User: The target is an archaeal Roadblock/LAMTOR2 domain-containing protein, and the binder is a nanobody. How does the starting design sit on it?

Target sequence: MRTNQGKLVVNVAEKDILLKRFVGDFRKISGVEGCVITSSDGAILASDVSGNVNEEELGAITVFSAGIGSQLDSELKLGKLEKIVVEGPDYKIISIQSGPVFVGLSTAANVSVDMISSEVQDIASKLKEVV

Starting nanobody: QVQLVESGGGLVQPGGSLRLSCAASGFTFSDAIMSWVRQAPGEGFEWVSSITQSGSIFDGDSAKGRFTTSRDDAKNTLYLQMSNLQPEDTGVYYCATLRFPPPGTLRISWGQGTQVTVSS

Here is the predicted structure of the unmutated complex.
Amino acid sequence: MRTNQGKLVVNVAEKDILLKRFVGDFRKISGVEGCVITSSDGAILASDVSGNVNEEELGAITVFSAGIGSQLDSELKLGKLEKIVVEGPDYKIISIQSGPVFVGLSTAANVSVDMISSEVQDIASKLKEVV
Amino acid sequence: QVQLVESGGGLVQPGGSLRLSCAASGFTFSDAIMSWVRQAPGEGFEWVSSITQSGSIFDGDSAKGRFTTSRDDAKNTLYLQMSNLQPEDTGVYYCATLRFPPPGTLRISWGQGTQVTVSS
Repeated sequence: MRTNQGKLVVNVAEKDILLKRFVGDFRKISGVEGCVITSSDGAILASDVSGNVNEEELGAITVFSAGIGSQLDSELKLGKLEKIVVEGPDYKIISIQSGPVFVGLSTAANVSVDMISSEVQDIASKLKEVV
Repeated sequence: QVQLVESGGGLVQPGGSLRLSCAASGFTFSDAIMSWVRQAPGEGFEWVSSITQSGSIFDGDSAKGRFTTSRDDAKNTLYLQMSNLQPEDTGVYYCATLRFPPPGTLRISWGQGTQVTVSS
């Protein structure tokens, strides 16, 4: 893995390997049942989901929520959003922008976002350094 | 606990109309931005419309000229009046509330949805 001061420079094959590591790290967080990393245009770049989580649906909600956040900021001047929490009847999804990519995490409805937020942000900050 | 229950969906012929309702509880309805979101079969999610606390409406492209969003804060209810429905409007329609505590976080809660089917 190559670095320079303040930003990691990698080729395409190394980036794919790194993104797969990051989804695995997110998945190790207690309560996280699935993770996707998407491009800004919605392509899933890496994923790690349990059998109960639909990867395509998680990606769709992640990209969609990011779009809502951007549109609302444009129209209502909300300021910079750090994360978006989508709460369904049976699940939660946490959407976070890390540089040019978006991270979507799926949890059960009873998982506290506040309790895992520190771990989520730690990993997201490291991801931002390599993308 | 936020609860959002959508109703009013059903089967309708092209050109027809439906009125969707969303009964809301577990939060201060008058303080929230309320939205309609839909998902067509095999497709991603599409923003239909939002209505602010003050009643300002922001429509998505698919809603302009055909759908009217309104809210009744006394009844904690969001409405979507749909007219001139076409087969491409078929999908599950979700009621969503958008809230911003704490600063820097957007919280979106949505319900289980109501099915709208437009077919001959």

Model: All structures and binding effects here are computed predictions, with no experimental measurements behind them. Numbering runs sequentially along each chain, not by an antibody scheme.

The binder's CDR3 lies along a target strand, with G104, L106, I108 and framework W110 making backbone hydrogen bonds to the stretch from E82 to E87. The binder's R99 and R107 form salt bridges with the target's E87, and S109 hydrogen-bonds to it. Alongside, framework V37, F45 and W47 cover F64 on a target helix.

User: Suppose the starting design acquires T52N, in CDR2. Which way would binding move?

Model: Sharply upward, the prediction says, and this mutant becomes the current lead. Neither threonine nor asparagine touches the target steadily. Elsewhere, the binder's Q39 gains a hydrogen bond to the target's E57, W47 shifts from the target's Q71 to I68, and F58 leaves the target's E75 and L76. The effect may be indirect, but the contacts do not explain its size.

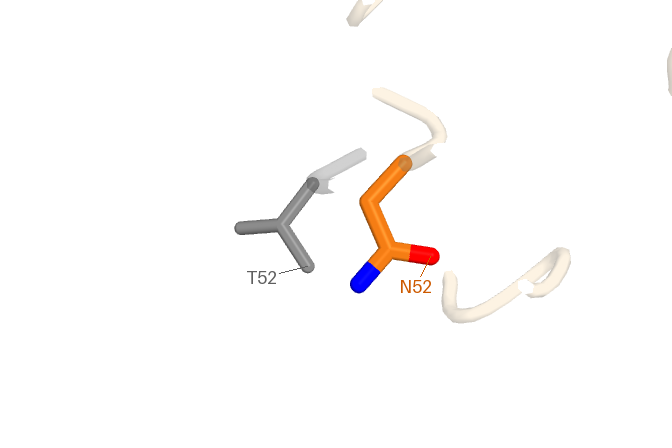
T52N in close-up, with the old side chain gray and the new one orange; target residues, blue in these views, are too distant to appear here. In every panel, a dashed line is a polar contact in that particular model; the text counts only contacts that most of the models share.

User: If we swap in P101R, in CDR3, does the binder hold on any differently?

Model: Not really. Predicted binding is about the same, and the current lead stays. Neither residue makes a steady target contact, so the new charge has no partner. The binder's R107 loses some packing against the target's E87, at no evident cost.

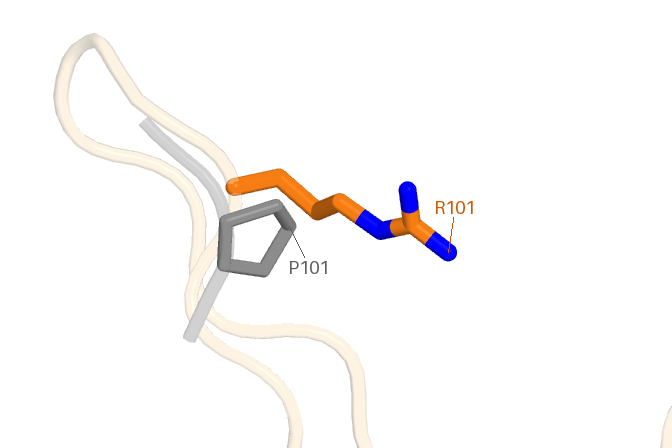
P101R, with no target residue near enough to draw.

User: Does the binder bind better with I108E, in CDR3?

Model: No, it is predicted to bind far worse, so I108 stays. Like isoleucine, glutamate pairs its backbone with the target's V85 and E87 and touches V86. It also reaches I84 and hydrogen-bonds to S65, but burying a charge among greasy side chains probably costs more than that bond repays. The binder's W110 also loses its contact with the target's I61 and its hydrogen bond to Y91.

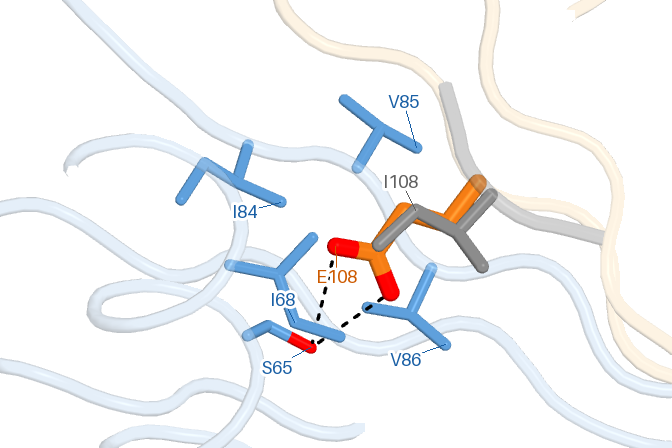
I108E with the target's S65, I68, I84, V85 and V86.

User: For R99K+S109D, both in CDR3, what is the direction of any change?

Model: Steeply downward in the prediction, and the pair is dropped. R99 has a salt bridge to the target's E87, whereas lysine finds no steady contact. S109 hydrogen-bonds to the same glutamate, whereas aspartate puts a negative charge beside it. The binder's Q39 also loses its bond to the target's E57. Lost attraction and added repulsion are plausible causes, though their shares cannot be separated.

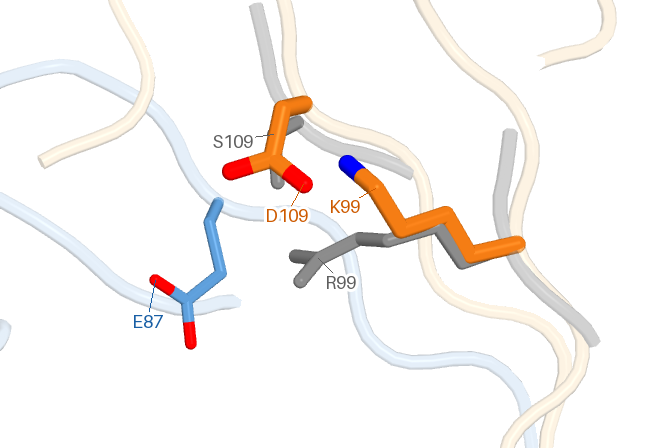
R99K+S109D with the target's E87.

User: If the current lead acquires L106Y+I108Y, where would binding go?

Model: Most likely far downward, so the current lead is unchanged. The binder's L106 nestles among the target's I68, L72, L81 and I84, while I108 rests on V86. With both tyrosines, the prediction cannot place the binder reliably, so there are no new contacts to read. Two large rings may crowd the space between helix and strand, but this mutant cannot single out either.

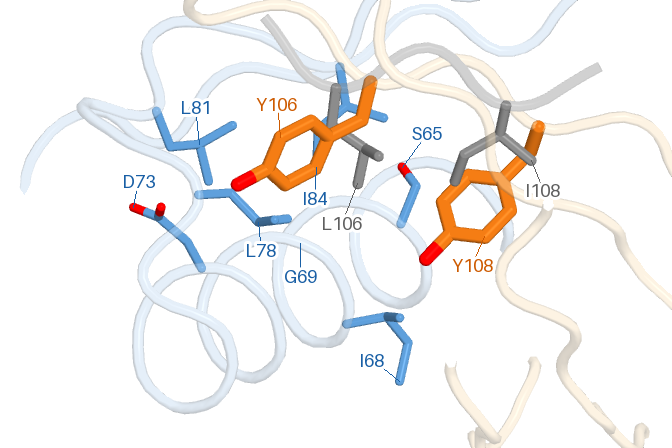
L106Y+I108Y with the target's S65, I68, G69, D73, L78, L81 and I84.

User: With I33L+R107Y swapped in, does the hold change?

Model: Yes, it is predicted to hold on better, and this becomes the current lead. Position 33, in CDR1, has no steady target contact before or after. In CDR3, R107 gives up its salt bridge with the target's E87, and tyrosine lies against V85. A ring covering that valine could be useful, although neither mutation can be credited alone. The gain comes despite the binder's W47 losing the target's I68, and L106 losing L81.

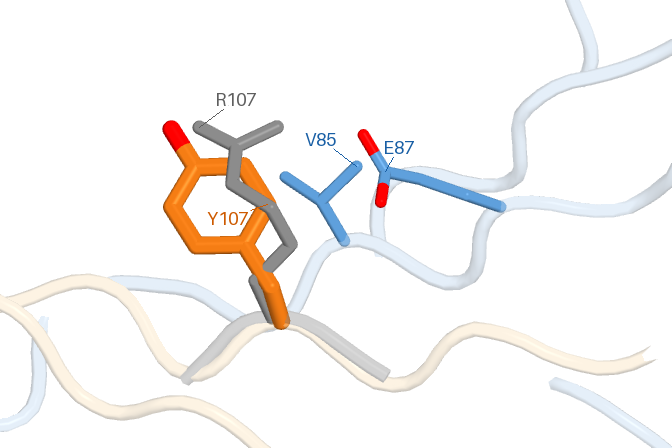
R107Y with the target's V85 and E87.

User: Is binding better with L106Y alone?

Model: No, the prediction is far worse, and L106 is kept. Leucine touches the target's L72 and I84. Tyrosine keeps L72 and the backbone pairing, reaches G69, L78 and L81, and hydrogen-bonds to D73. However, it leaves I84, and the binder's I108 comes away from the target's I68. The longer side chain seems to fit poorly despite all it touches.

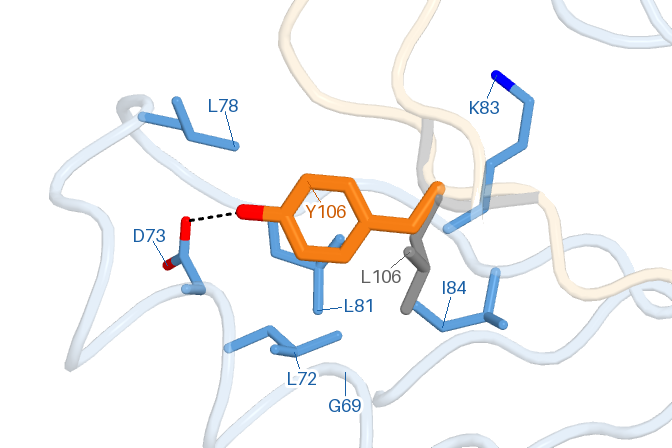
L106Y with the target's G69, L72, D73, L78, L81, K83 and I84.

User: Which direction does P101R take binding on this newer lead?

Model: Neither; predicted binding is about level, and proline stays. Where proline has no steady contact, arginine now forms a salt bridge with the target's D114. A bridge at the edge of an interface competes with water and restrains a flexible side chain, which may explain why it adds so little.

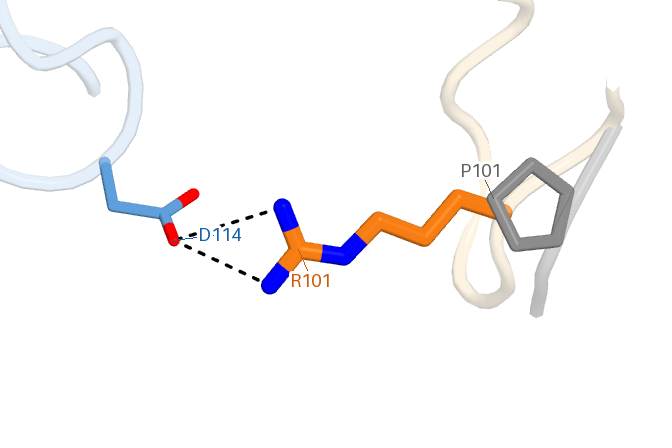
P101R with the target's D114.

User: Imagine the current lead with T105S+L106K. How would binding move?

Model: Far downward, most likely, and neither mutation is carried forward. The binder's T105 hydrogen-bonds to the target's K83 and leans on K83 and V85, while L106 sits against L72 and I84. The mutant has no trustworthy modelled arrangement. Lysine would bring charge into a hydrophobic site and serine lacks threonine's methyl group, so either could contribute.

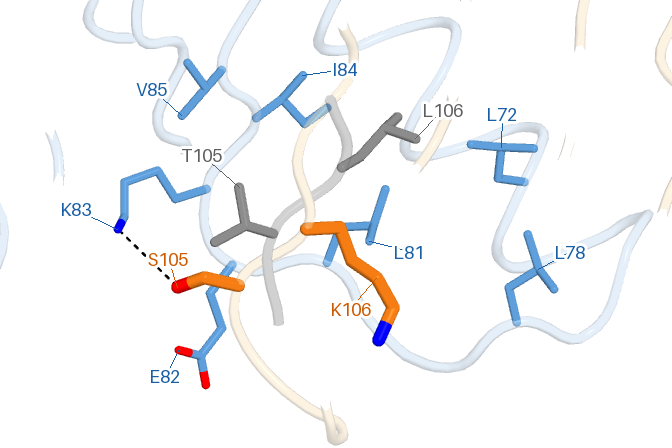
T105S+L106K with the target's L72, L78, L81, E82, K83, I84 and V85.

User: Does swapping in L98Y, in CDR3, alter the hold?

Model: Yes, the predicted hold is better, making this the current lead. Leucine only grazes the target's I68 and L72, whereas tyrosine settles against both. The larger ring seems to fill space that leucine leaves open over the helix. The binder's Y107 also gains contact with the target's E87.

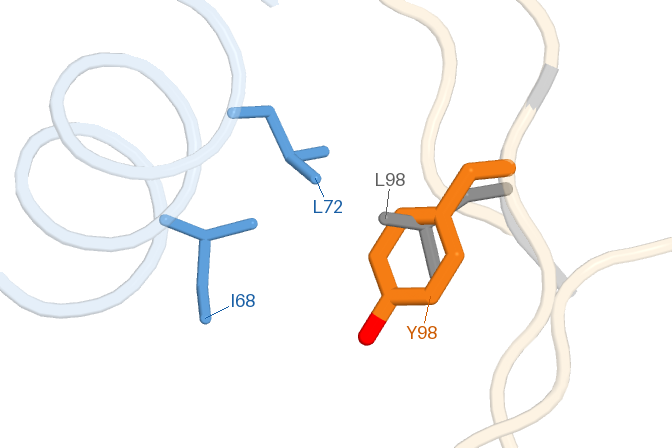
L98Y with the target's I68 and L72.

User: Does L106F make it bind better?

Model: No, it is predicted to bind worse, so leucine remains. Phenylalanine keeps leucine's backbone bonds and its contacts with the target's L72 and I84, and adds I68. But the binder's Y98 loses both I68 and L72, and I108 loses the target's S65. Even without tyrosine's hydroxyl, a ring here appears to crowd its neighbours.

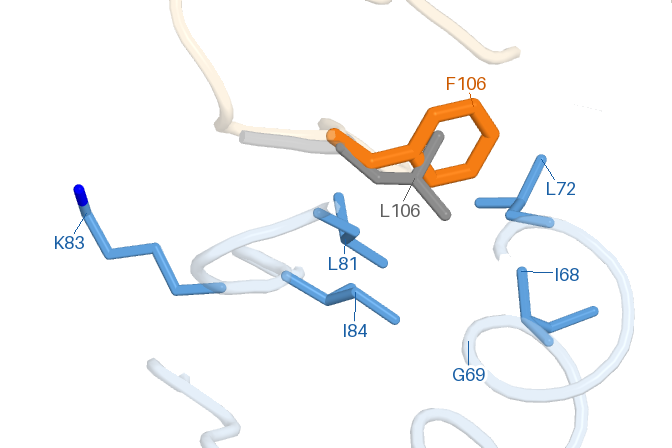
L106F with the target's I68, G69, L72, L81, K83 and I84.

User: For F100P, in CDR3, which way does binding change?

Model: Downward, by the prediction, and F100 is retained. Phenylalanine covers the target's loop residues L78 and L81, while proline has no steady contact. The binder's L33 picks up the target's L72 and L76, but L106 loses L72 and I108 loses S65. Uncovering the loop leucines probably matters, and proline may also reshape CDR3.

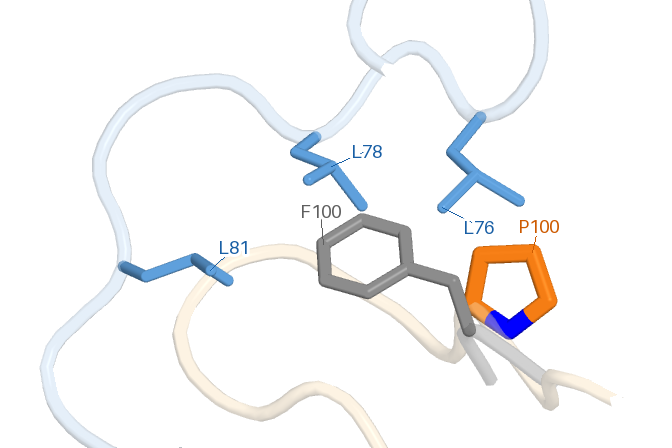
F100P with the target's L76, L78 and L81.

User: Were the current lead to acquire G104L+Y107F, where would binding head?

Model: Downward, most likely, so the pair is left behind. Leucine keeps the backbone bonds that the binder's G104 makes with the target's E82 and K83, and adds side-chain contact with E82. Phenylalanine touches the target's V85 and E87 just as tyrosine does. These contacts do not explain the decline. Glycine's backbone freedom or tyrosine's hydroxyl could matter, but neither is tested alone.

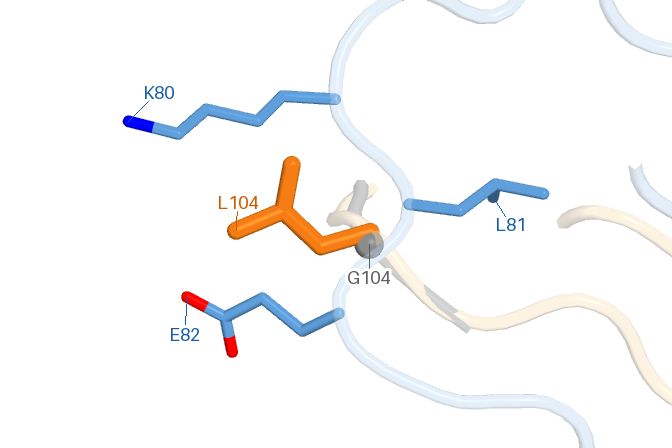
G104L with the target's K80, L81 and E82.

User: If we swap in Y98L+I108N, is the hold any different?

Model: Yes, it is predicted to lose much of its hold, and the current lead stands. Returning to leucine at 98 keeps the target's I68 but gives up L72. Asparagine at 108 preserves the backbone pairing but loses isoleucine's contacts with the target's S65, I68, I84 and V86. The binder's W110 also lets go of the target's I61 and Y91, as it does with I108E. Undoing L98Y and placing a polar group in a greasy site probably both contribute.

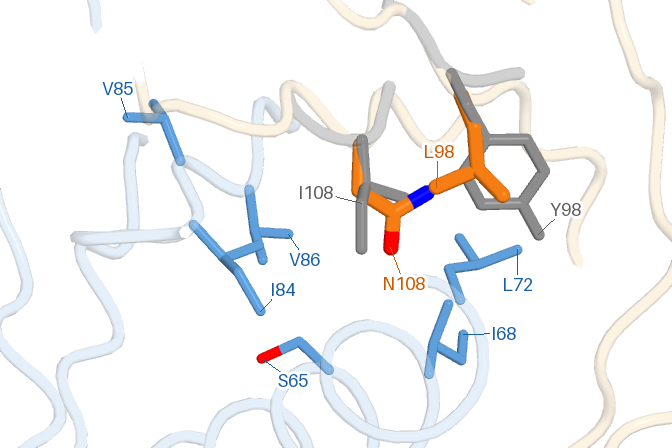
Y98L+I108N with the target's S65, I68, L72, I84, V85 and V86.

User: Does the binder bind better with I108Y alone?

Model: No, far worse in the prediction, so isoleucine stays. Tyrosine keeps the backbone bonds and the target's V86, but trades S65, I68 and I84 for F64. Together with the glutamate result, this suggests a pocket selective for both shape and hydrophobicity.

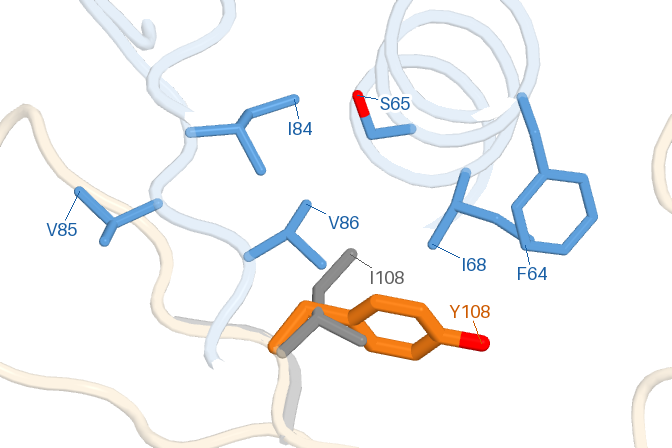
I108Y with the target's F64, S65, I68, I84, V85 and V86.

User: What direction does binding take with F58L, in CDR2?

Model: No real change is predicted, and the current lead is kept. Phenylalanine has no steady target contact in this design, and leucine merely brushes the target's E75, so the position seems peripheral.

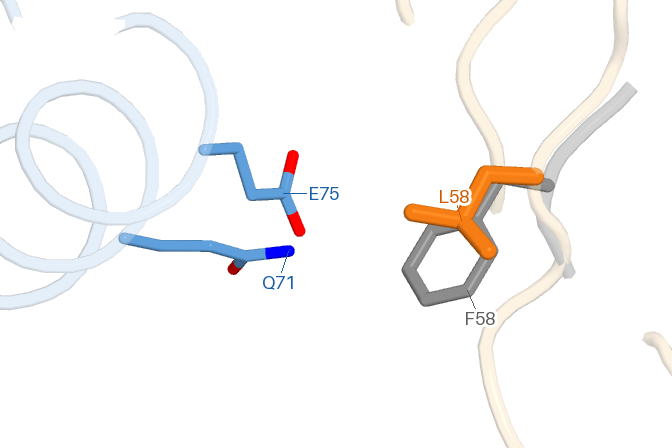
F58L with the target's Q71 and E75.

User: Which design is best overall, and what does this target want from a binder?

Model: The best carries I33L+T52N+L98Y+R107Y. It is predicted to bind far better than the start, with a confidently modelled interface.

Its sequence is: QVQLVESGGGLVQPGGSLRLSCAASGFTFSDALMSWVRQAPGEGFEWVSSINQSGSIFDGDSAKGRFTTSRDDAKNTLYLQMSNLQPEDTGVYYCATYRFPPPGTLYISWGQGTQVTVSS

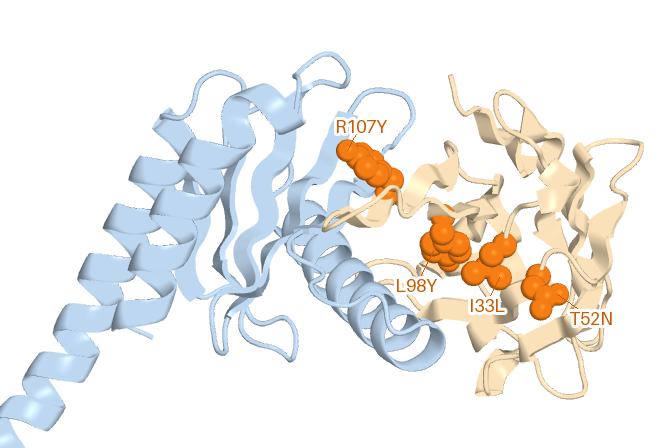
The whole final complex, with the target pale blue, the binder pale orange and side chains that differ from the start as orange spheres.

The predictions favor a CDR3 that pairs its backbone with the target's E82 to E87 and sets medium-sized aliphatic side chains, L106 and I108, between that strand and the helix. Around them, they favor aromatics: Y98 over the target's I68 and L72, F100 over L78 and L81, and framework F45 and W110 against I61 and F64. Y107 over the target's V85 is favored too, though only shown in company with I33L.

They also favor keeping the binder's R99 and S109 as partners for the target's E87, keeping G104 and T105, and including N52, whose benefit is unexplained. Positions 58 and 101 tolerate the changes tried.

The things to avoid, by these predictions, are rings at 106 or 108, charged or polar side chains in those hydrophobic sites, proline at 100, and probably an acid beside the target's E87. An added hydrogen bond or salt bridge does not ensure better predicted binding, and the fit of the buried side chains appears to matter more.